The target is the Chorein N-terminal domain of mouse autophagy-related protein 2 homolog B: ACRYLLQRYLGHFLQEKLSLEQLSLDLYQGTGSLAQVPLDKWCLNEILESADAPLEVTEGFIQSISLSVPWGSLLQDNCALEVRGLEMVFRPRPR

The starting design is a 77-residue minibinder: NEHLFLEIFLKPLLYILIHVLRLGIEAHEALQSPLAFMISVSKMTAPDNANGELLKIEPEGVEVEVSEELAKKAEAK

The two are predicted to dock like this:
């Protein structure tokens, strides 16, 4: 179930499906990380189009994504997501 | 459990991505250039002061690179 939902939602923003087994294992230990994550430019471009922006994304990449979940927090108020090495290439749209 | 993964992964990731898209729009307006450009961010953290603090994303090491070479790469793919 977790794998299916992550795959479904992350697939909107990522170019390739990720190994959800690695992600699940790391989250079970209270930390998770993904490396070398290409972004799905079609989803990013839909966001830009809906904002009526005169740009399009041609490439997107993240070197790593890390998640920290403090175990024992019953309130769920201290999760942190960190993105490193994010690169996006933009091209102005002719209008 | 599945809702937890959506809230701890997708929501902050989406906000980070949208923030970078906004940086791209701002860079485009500032550059006033028809050339392709790249935004690089060394680090972005969406610390969870619960969901009400996600707009406090402070990117580190933001760089904007504009070049004719980038435009050619974007076209050629």
């Amino acid at each position: 179930a977790c794998r299916y939902l992550l795959q479904r939602y992350l697939g909107h923003f990522l170019q390739e499906k990720l190994s959800l087994e690695q992600l699940s294992l790391d989250l079970y230990q209270g930390t998770g990380s993904l490396a070398q994550v290409p972004l799905d430019k079609w989803c990013l471009n839909e966001i830009l189009e809906s904002a009526d922006a005169p740009l399009e994304v041609t490439e997107g990449f993240i070197q790593s994504i890390s998640l920290s979940v403090p175990w024992g927090s019953l309130l769920q108020d201290n999760c942190a997501l960190e993105v490193r090495g994010l690169e996006m290439v933009f091209r102005p749209r002719p209008r | 459990n599945e809702h937890l993964f959506l809230e701890i992964f997708l929501k902050p990731l989406l906000y980070i991505l949208i923030h970078v898209l906004r940086l791209g729009i701002e860079a485009h307006e500032a550059l006033q250039s028809p050339l392709a450009f790249m935004i690089s961010v060394s680090k972005m953290t969406a610390p969870d002061n619960a969901n009400g603090e996600l707009l406090k994303i402070e990117p580190e090491g933001v760089e904007v690179e504009v070049s004719e070479e980038l435009a050619k790469k974007a076209e050629a793919k």

The site is a long hydrophobic surface formed by the target's helices and sheet. The binder's first helix lies along it, while its first strand pairs with the target's backbone between Cys79 and Phe90. All structures and binding effects described here are computed, and none is measured. Each step makes substitutions in the working design, the best binder so far.

Step 1 combines p.Ile8Leu, p.His28Phe, p.Ala36Pro and p.Asp48Met. On the target, the original residues touch, respectively, Leu67, the Leu55/Pro92 pair, Arg91 and Cys79. Predicted binding is unchanged, so the starting design stays. Binder Leu8 shifts to target Val69 and Cys79, Phe28 adds target Pro54, and Met48 keeps the backbone hydrogen bond to target Cys79, which needs no particular side chain.

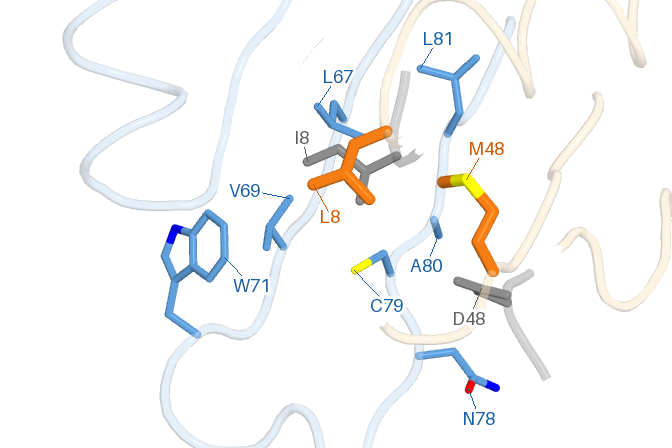
Substitutions p.Asp48Met and p.Ile8Leu near target Leu67, Val69 and Cys79, with old side chains gray, new ones orange and target residues blue. Dashes in these pictures mark polar contacts in a single prediction; the text goes by what most predictions agree on, which may be fewer bonds.

Step 2 alters the first helix with p.Leu10Gly, p.Leu13Met and p.His28Leu. Binder Leu10 meets the target's own Leu10, Leu13 rests on target Ile65 and Leu81, and His28 on target Leu55 and Pro92. The calculation strongly disfavors this set. The binder cannot be placed reliably, so no new contacts can be read. Disturbing three packing sites at once may unseat the helix.

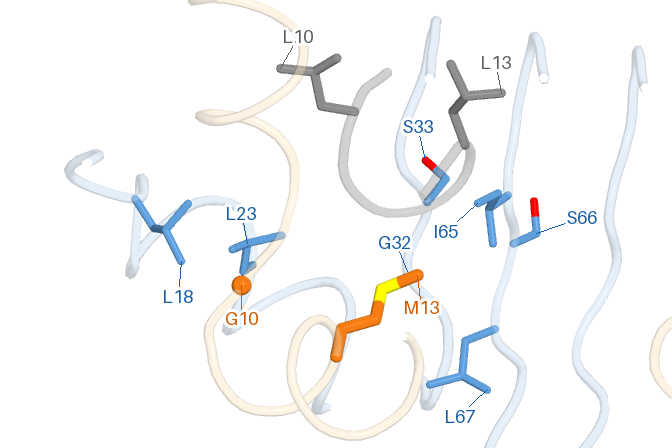
Substitutions p.Leu13Met and p.Leu10Gly near target Leu18, Leu23 and Ile65, with the old binder overlaid on the new pose.

Step 3 tests p.Leu6Phe, p.Leu14Lys, p.Met38Arg and p.Asp48Met. Binder Leu6 has no regular partner, Leu14 grazes target Ile47, Met38 covers target Glu87 and Val89, and Asp48 pairs with target Cys79. The calculation shows no preference. Binder Phe6 reaches the target's first helix, Lys14 meets target Phe13, and Arg38 forms a salt bridge with target Glu87. Packing lost at binder positions 8, 13 and 17 may offset these additions.

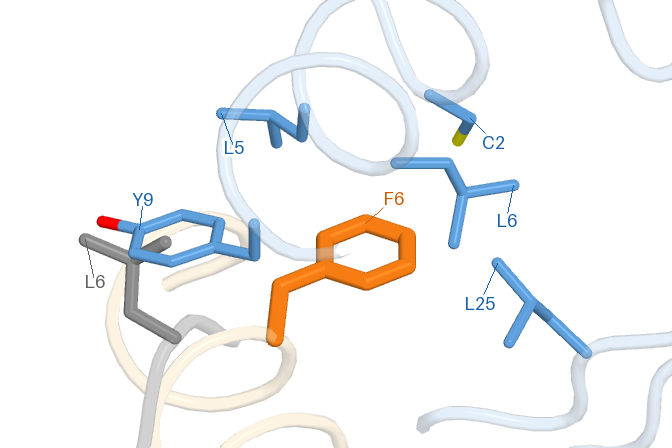
Substitution p.Leu6Phe beside target Cys2, Leu5, Leu6 and Tyr9, with the old binder overlaid on the new pose.

Step 4 pairs p.Pro12Gly with p.Asp48Met, replacing residues that contact target Leu81 and Cys79, respectively. The pair is predicted to stabilize the complex and enters the working design. Binder Gly12 only brushes target Leu81, Met48 preserves the strand pairing, and Phe5 gains target Gly30 and Thr31. Proline lacks the amide hydrogen needed within a helix, so its removal plausibly lets the helix settle, although neither substitution is tested alone.

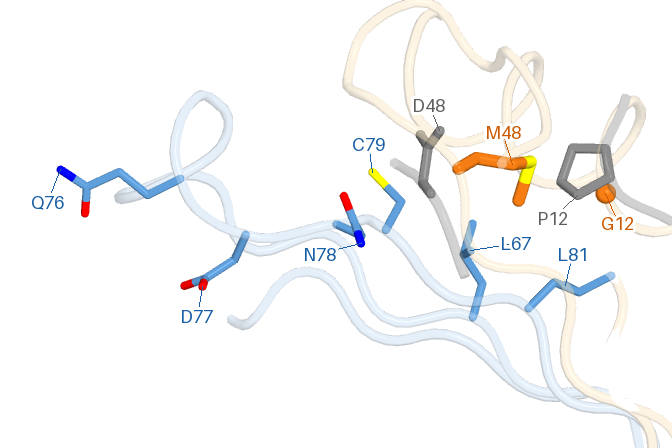
Substitutions p.Asp48Met and p.Pro12Gly with target Leu67, Cys79 and Leu81.

Step 5 introduces p.Phe9Leu, p.Met38Arg and p.Ser40Arg. Binder Phe9 sits among target Leu34, Ile65, Leu67 and Leu81, while Met38 and, more loosely, Ser40 adjoin target Glu87. Predicted binding stays about level. Both arginines form salt bridges with that glutamate, but binder Leu9 retains only target Leu67. Added charge pairing may balance the lost packing.

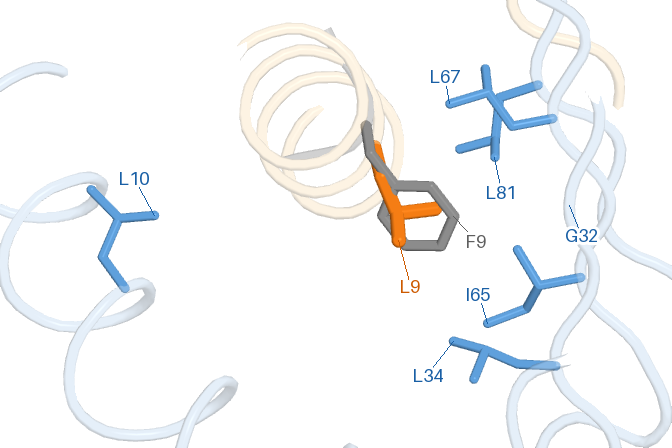
Substitution p.Phe9Leu among target Leu34, Ile65, Leu67 and Leu81.

Step 6 makes p.Leu10Gly, p.Pro34Asp and p.Met38Arg. Binder Leu10 now lies against target Tyr9 and Leu10, the loop residue Pro34 skims target Pro92, and Met38 covers target Glu87 and Val89. The variant is neither a better nor a poorer predicted binder. Glycine gives up most of the leucine's packing, while binder Arg38 and Glu2 form salt bridges with target Glu87 and Lys17, respectively. Glycine at position 10 is therefore unlikely to explain step 2 by itself.

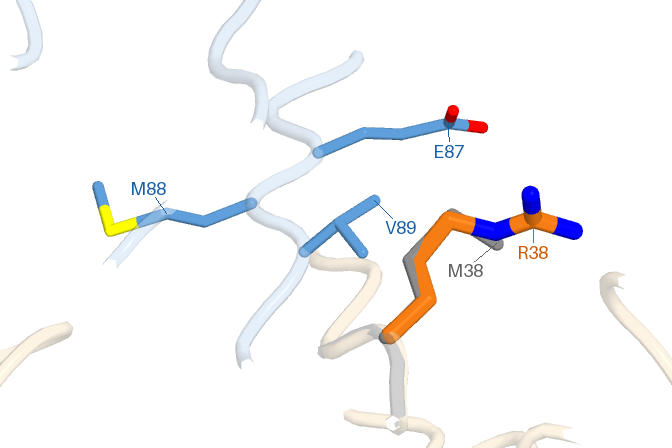
Substitution p.Met38Arg beside target Glu87, Met88 and Val89.

Step 7 brings p.Leu4Met, p.Ser40Arg and p.Pro47Phe. Binder Leu4 touches target Trp71; on the strand, Ser40 grazes target Leu86 and Glu87, and Pro47 grazes target Asn78 to Ala80. Predicted binding is slightly improved, and all three carry forward. Binder Met4 extends to target Leu74, Arg40 pairs with target Glu87, and Phe47 rests on target Ala80. Replacing proline may also regularize the strand, but the small gain cannot be assigned to one change.

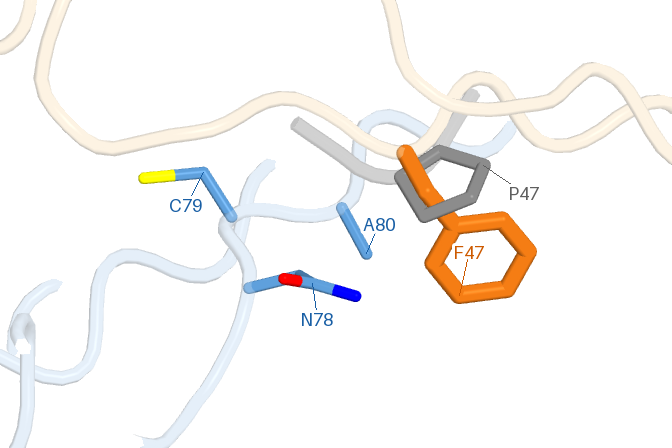
Substitution p.Pro47Phe next to target Asn78, Cys79 and Ala80.

Step 8 applies p.Leu6Phe, p.Ile8Leu, p.Leu14Lys and p.Lys77Asn. Binder Leu6 and Lys77 lack consistent partners, Ile8 touches target Leu67 and Cys79, and Leu14 just reaches target Ile47. This variant is a better predicted binder and becomes the working design. Its Phe6 nestles among target Cys2, Leu5, Leu6, Tyr9 and Leu25. Binder Leu8 meets target Leu67 and Val69, Lys14 lies on target Phe13, and His3 gains a hydrogen bond to target Tyr9; Asn77 makes only faint contact. The new ring plausibly fills space that leucine cannot, though Phe6 and Lys14 bring no net gain in step 3, so context seems to matter.

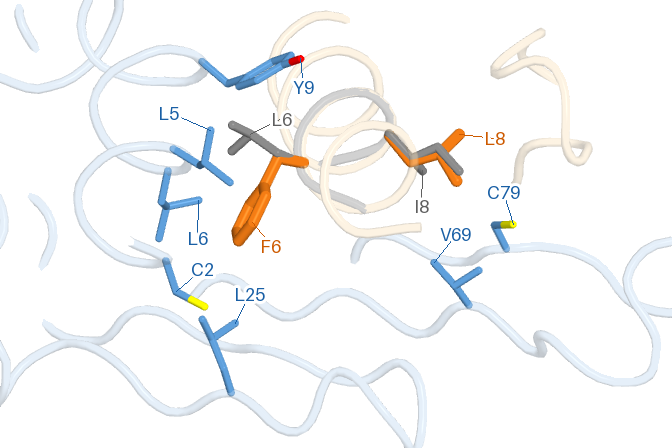
Substitutions p.Leu6Phe and p.Ile8Leu with target Leu5, Tyr9, Leu25 and Val69.

Step 9 tries p.Leu8Gly, p.Pro34Val and p.Ala74Glu. Binder Leu8 contacts target Leu67 and Val69, Pro34 skims target Pro92, and Ala74, in the second helix, touches target Arg91 and hydrogen-bonds to it through the backbone. The set is predicted to impair binding. Binder Gly8 hardly reaches the sheet, Val34 remains peripheral, and Glu74 loses the arginine. Either loss could be responsible, and glycine may also loosen the helix.

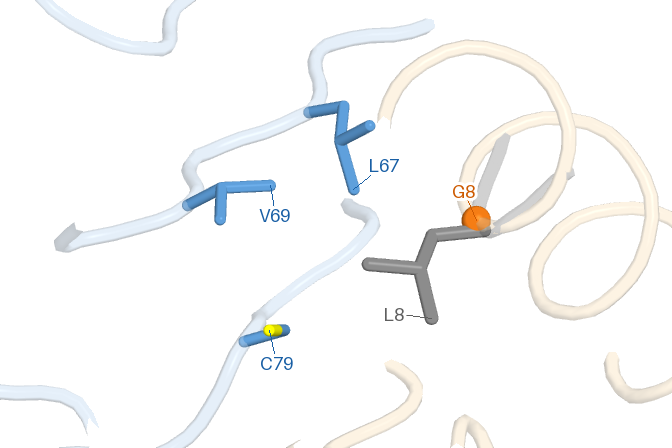
Substitution p.Leu8Gly facing target Leu67, Val69 and Cys79.

Step 10 groups p.Ile18Thr, p.His28Ala, p.Leu35Glu and p.Phe47His. Binder Ile18 and Leu35 graze target Ile47 and Pro92, respectively; His28 touches target Leu55 and Pro92, and Phe47 target Asn78 and Ala80. Predicted binding is essentially unchanged. Binder Ala28 keeps only target Leu55, His47 and Glu35 make light contact, and Thr18 has no regular partner. The packing surrendered here appears to contribute little.

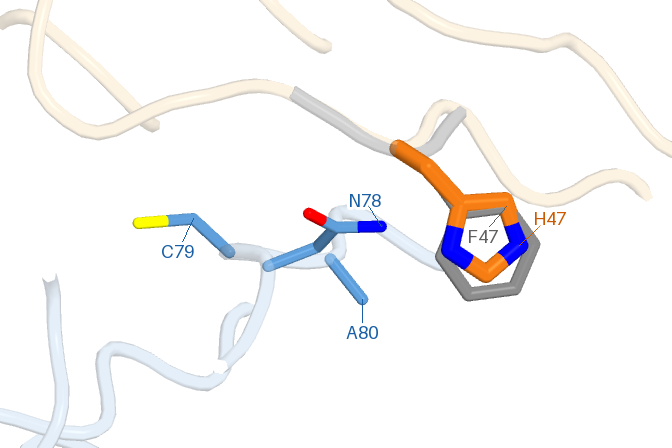
Substitution p.Phe47His next to target Asn78, Cys79 and Ala80.

Step 11 consists of p.His3Glu, p.Lys14Leu and p.Glu26Lys. Binder His3 touches target Leu5 and hydrogen-bonds to target Tyr9, Lys14 lies on target Phe13, and Glu26 has no lasting contact. The calculation rates the variant level with the working design. Binder Glu3 and Lys26 find no partners, while Leu14 meets target Arg3 and Leu6. Neither the histidine's hydrogen bond nor the lysine at position 14 seems essential.

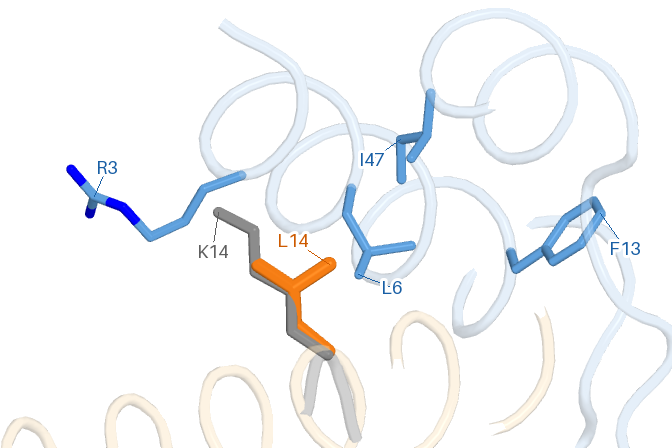
Substitution p.Lys14Leu with target Arg3, Leu6, Phe13 and Ile47.

Step 12 places p.Glu7Val, p.Leu10Ile and p.Gly24Phe in the first helix. Binder Glu7 brushes target Tyr9, Leu10 contacts target Tyr9, Leu10 and Phe13, and Gly24 lies just within reach of target Leu55 and Phe90. The result is a far poorer predicted binder. Its Phe24 presses on target Met88 and Phe90, Ile10 loses target Phe13, and Leu21 loses target Leu44. A ring in place of glycine may wedge the helix away, and the β-branched valine and isoleucine suit helices less well than the residues they replace. These causes cannot be separated here.

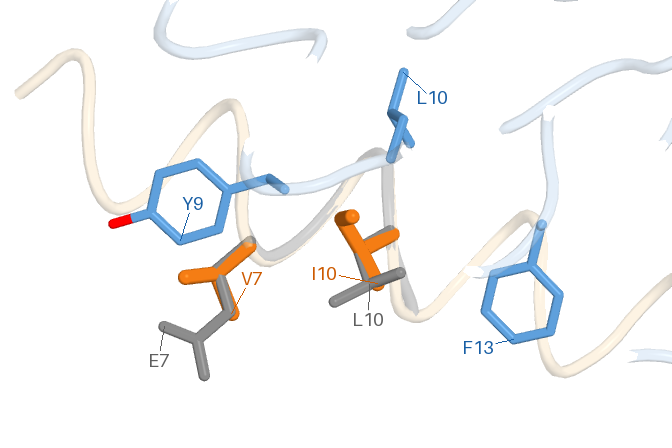
Substitutions p.Leu10Ile and p.Glu7Val against target Tyr9, Leu10 and Phe13.

Step 13 couples p.Phe5Gln with p.Met38Trp. Binder Phe5 occupies a pocket lined by target Leu25, Leu27, Gly30 to Gly32, Leu67, Val69 and Trp71, while Met38 covers target Glu87 and Val89. The pair is predicted to destabilize the complex. Binder Gln5 hydrogen-bonds to the backbone of target Leu27 and Tyr28 but leaves most of the pocket, and Trp38 keeps only target Val89. The polar bonds probably fail to repay the loss of a buried ring.

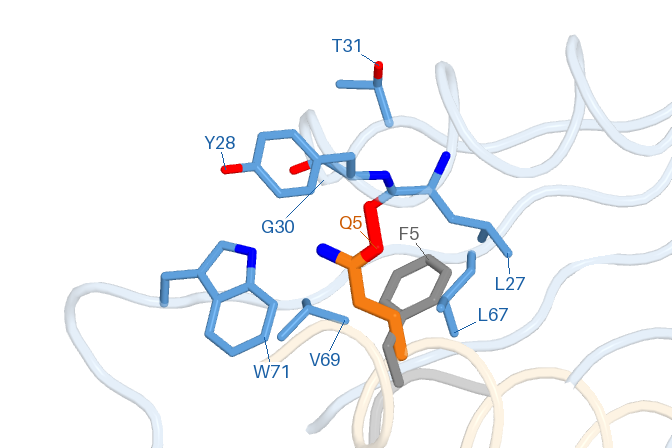
Substitution p.Phe5Gln among target Leu27, Tyr28, Val69 and Trp71.

Step 14 examines p.His3Phe and p.Phe9Trp. Binder His3 contacts target Leu5 and Tyr9, and Phe9 spans target Leu6, Leu10, Leu34, Ile65, Leu67 and Leu81. Predicted binding holds steady. Binder Phe3 cannot make the histidine's hydrogen bond, while Trp9 trades target Leu34 for Leu25, Gly32 and Ser33. There appears to be room for a larger ring, without evident reward.

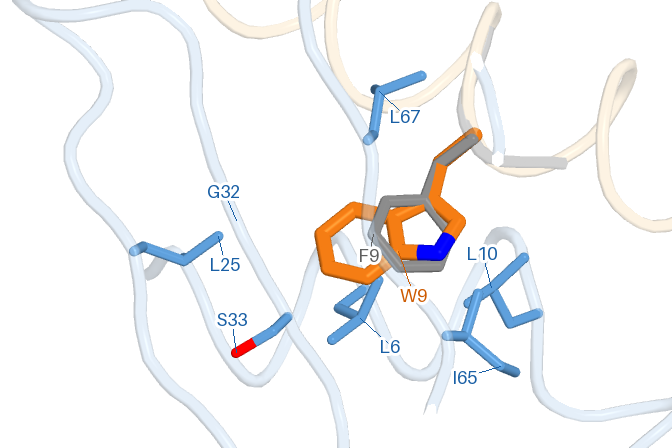
Substitution p.Phe9Trp among target Leu6, Leu10, Leu25 and Ile65.

Step 15 joins p.Met38Arg, p.Val41Ala, p.Ala50Ile and p.Asn77Gln. Binder Met38 covers target Glu87 and Val89, Val41 pairs with target Gly85 and Leu86, Ala50 touches target Leu74, and Asn77 has only glancing contacts. The set is neither favored nor disfavored by the calculation. Binder Arg38 makes its salt bridge, Ala41 keeps just the backbone bond to target Leu86, and Ile50 finds no additional partner. Small gains and losses may cancel.

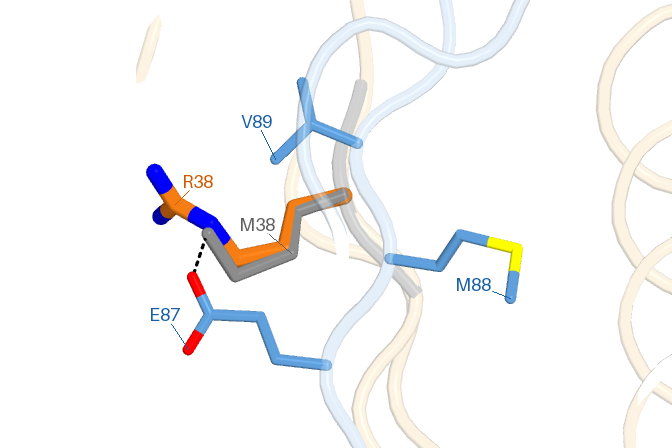
Substitution p.Met38Arg alongside target Glu87 and Val89.

Step 16 takes p.Arg22Lys with p.Met38Arg. Binder Arg22 has no regular partner, and Met38 again covers target Glu87 and Val89. Predicted binding is unchanged. Binder Lys22 stays off the target, and Arg38 pairs with target Glu87. With so conservative a companion, this suggests that the salt bridge adds little, perhaps because water competes for both charges.

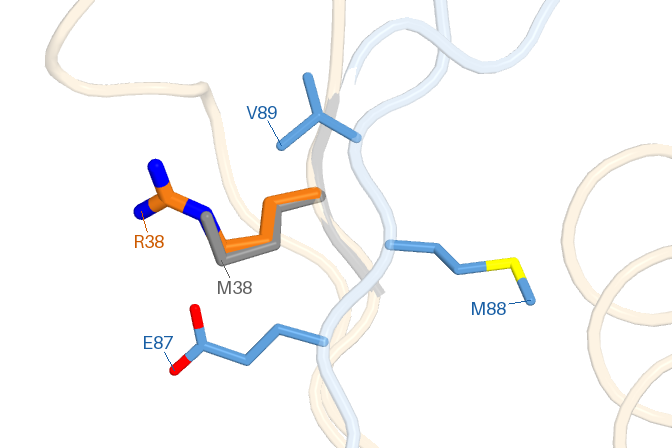
Substitution p.Met38Arg opposite target Glu87 to Val89.

Step 17 assembles p.Leu10Gly, p.His28Tyr, p.Pro34Asp and p.Met38Arg. Binder Leu10 touches target Tyr9, Leu10 and Phe13, His28 and Pro34 adjoin target Pro92, and Met38 lies on target Glu87 and Val89. The variant is a comparable predicted binder. Its Gly10 makes only light contact, Tyr28 adds target Pro54, Asp34 stays marginal, and Arg38 forms the usual salt bridge. As in step 6, the leucine seems dispensable in this company.

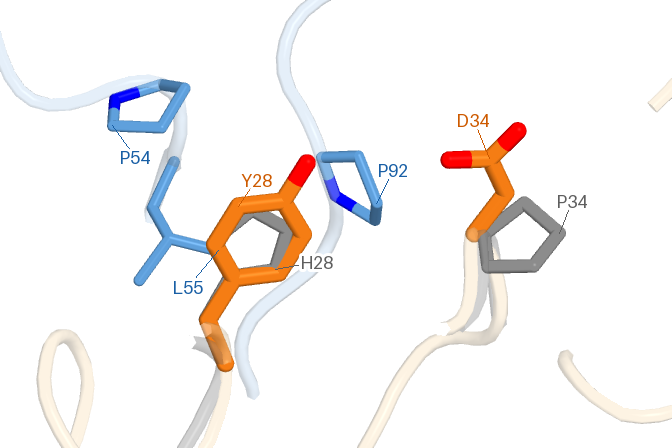
Substitutions p.His28Tyr and p.Pro34Asp near target Pro54, Leu55 and Pro92.

Step 18 introduces p.Phe5Val, p.Met38Ile and p.Phe47His. Binder Phe5 fills its pocket, Met38 covers target Glu87 and Val89, and Phe47 rests on target Asn78 and Ala80. Predicted binding is reduced. Binder Val5 retains only target Leu27, Leu67 and Trp71, Ile38 keeps both partners, and His47 loosens. Since His47 is tolerated in step 10, the underfilled pocket is the likeliest cause, which suggests that size matters there as well as hydrophobicity.

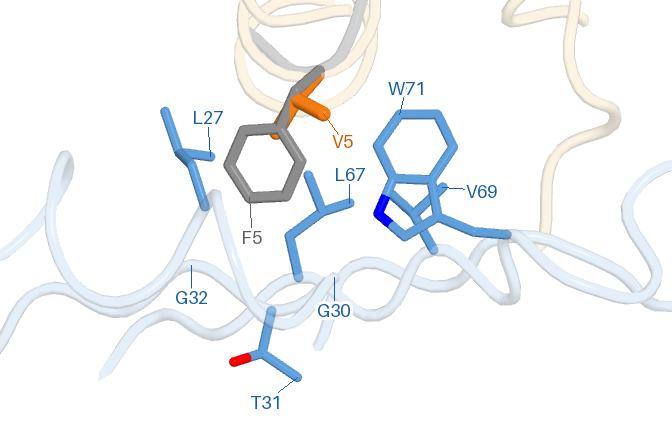
Substitution p.Phe5Val among target Leu27, Leu67, Val69 and Trp71.

Step 19 tests p.Asn1Pro, p.Pro34Asp, p.Met38Arg and p.Lys56Glu. Binder Asn1 grazes target Trp71, Pro34 skims target Pro92, Met38 covers target Glu87 and Val89, and Lys56 has no lasting contact. The calculation finds no clear difference. Binder Pro1 settles against target Trp71 and Arg38 pairs with target Glu87, while both new acidic residues stay largely unengaged. These contacts at the edge appear to count for little.

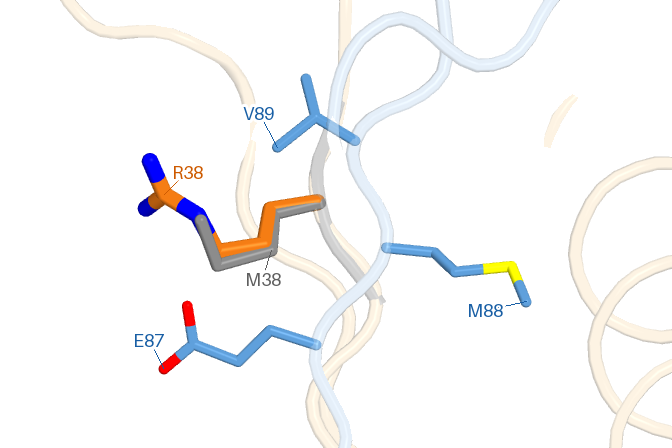
Substitution p.Met38Arg with target Glu87, Met88 and Val89.

The best design overall is the working design from step 8, a far better predicted binder than the start. It carries p.Leu4Met, p.Leu6Phe, p.Ile8Leu, p.Pro12Gly, p.Leu14Lys, p.Ser40Arg, p.Pro47Phe, p.Asp48Met and p.Lys77Asn.

Its sequence is: NEHMFFELFLKGLKYILIHVLRLGIEAHEALQSPLAFMIRVSKMTAFMNANGELLKIEPEGVEVEVSEELAKKAEAN

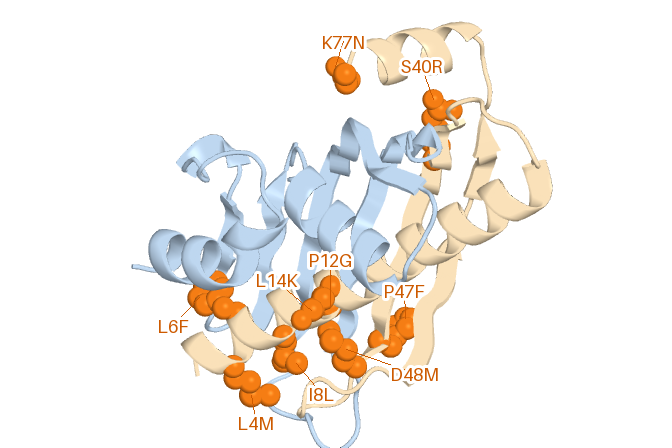
The whole final complex, with the target pale blue, the binder pale orange and side chains that differ from the start as orange spheres.

For this target, the predictions favor a hydrophobic helix laid beside a strand that extends the target's sheet. On the binder helix, they favor a large ring at position 5 for the pocket between target Leu27 and Trp71, phenylalanine at 6 against the target's first helix, an aliphatic side chain at 8 and a bulky hydrophobe at 9. Binder Leu13, Ile16, Leu17, Val20, Leu21 and Ile25 continue the modelled interface, though none is tested alone. Binder residues 37 to 48 pair mainly through the backbone and accept varied side chains at several positions; extra salt bridges to target Glu87 bring no clear predicted gain.

The calculations favor designs without proline at binder position 12 and, more weakly, at 47. They disfavor sets that put a small or polar residue at 5 or combine glycine at 8 with glutamate at 74. The largest predicted losses come from changing positions 10, 13 and 28 together, and from bulk at 24 combined with β-branched residues at 7 and 10.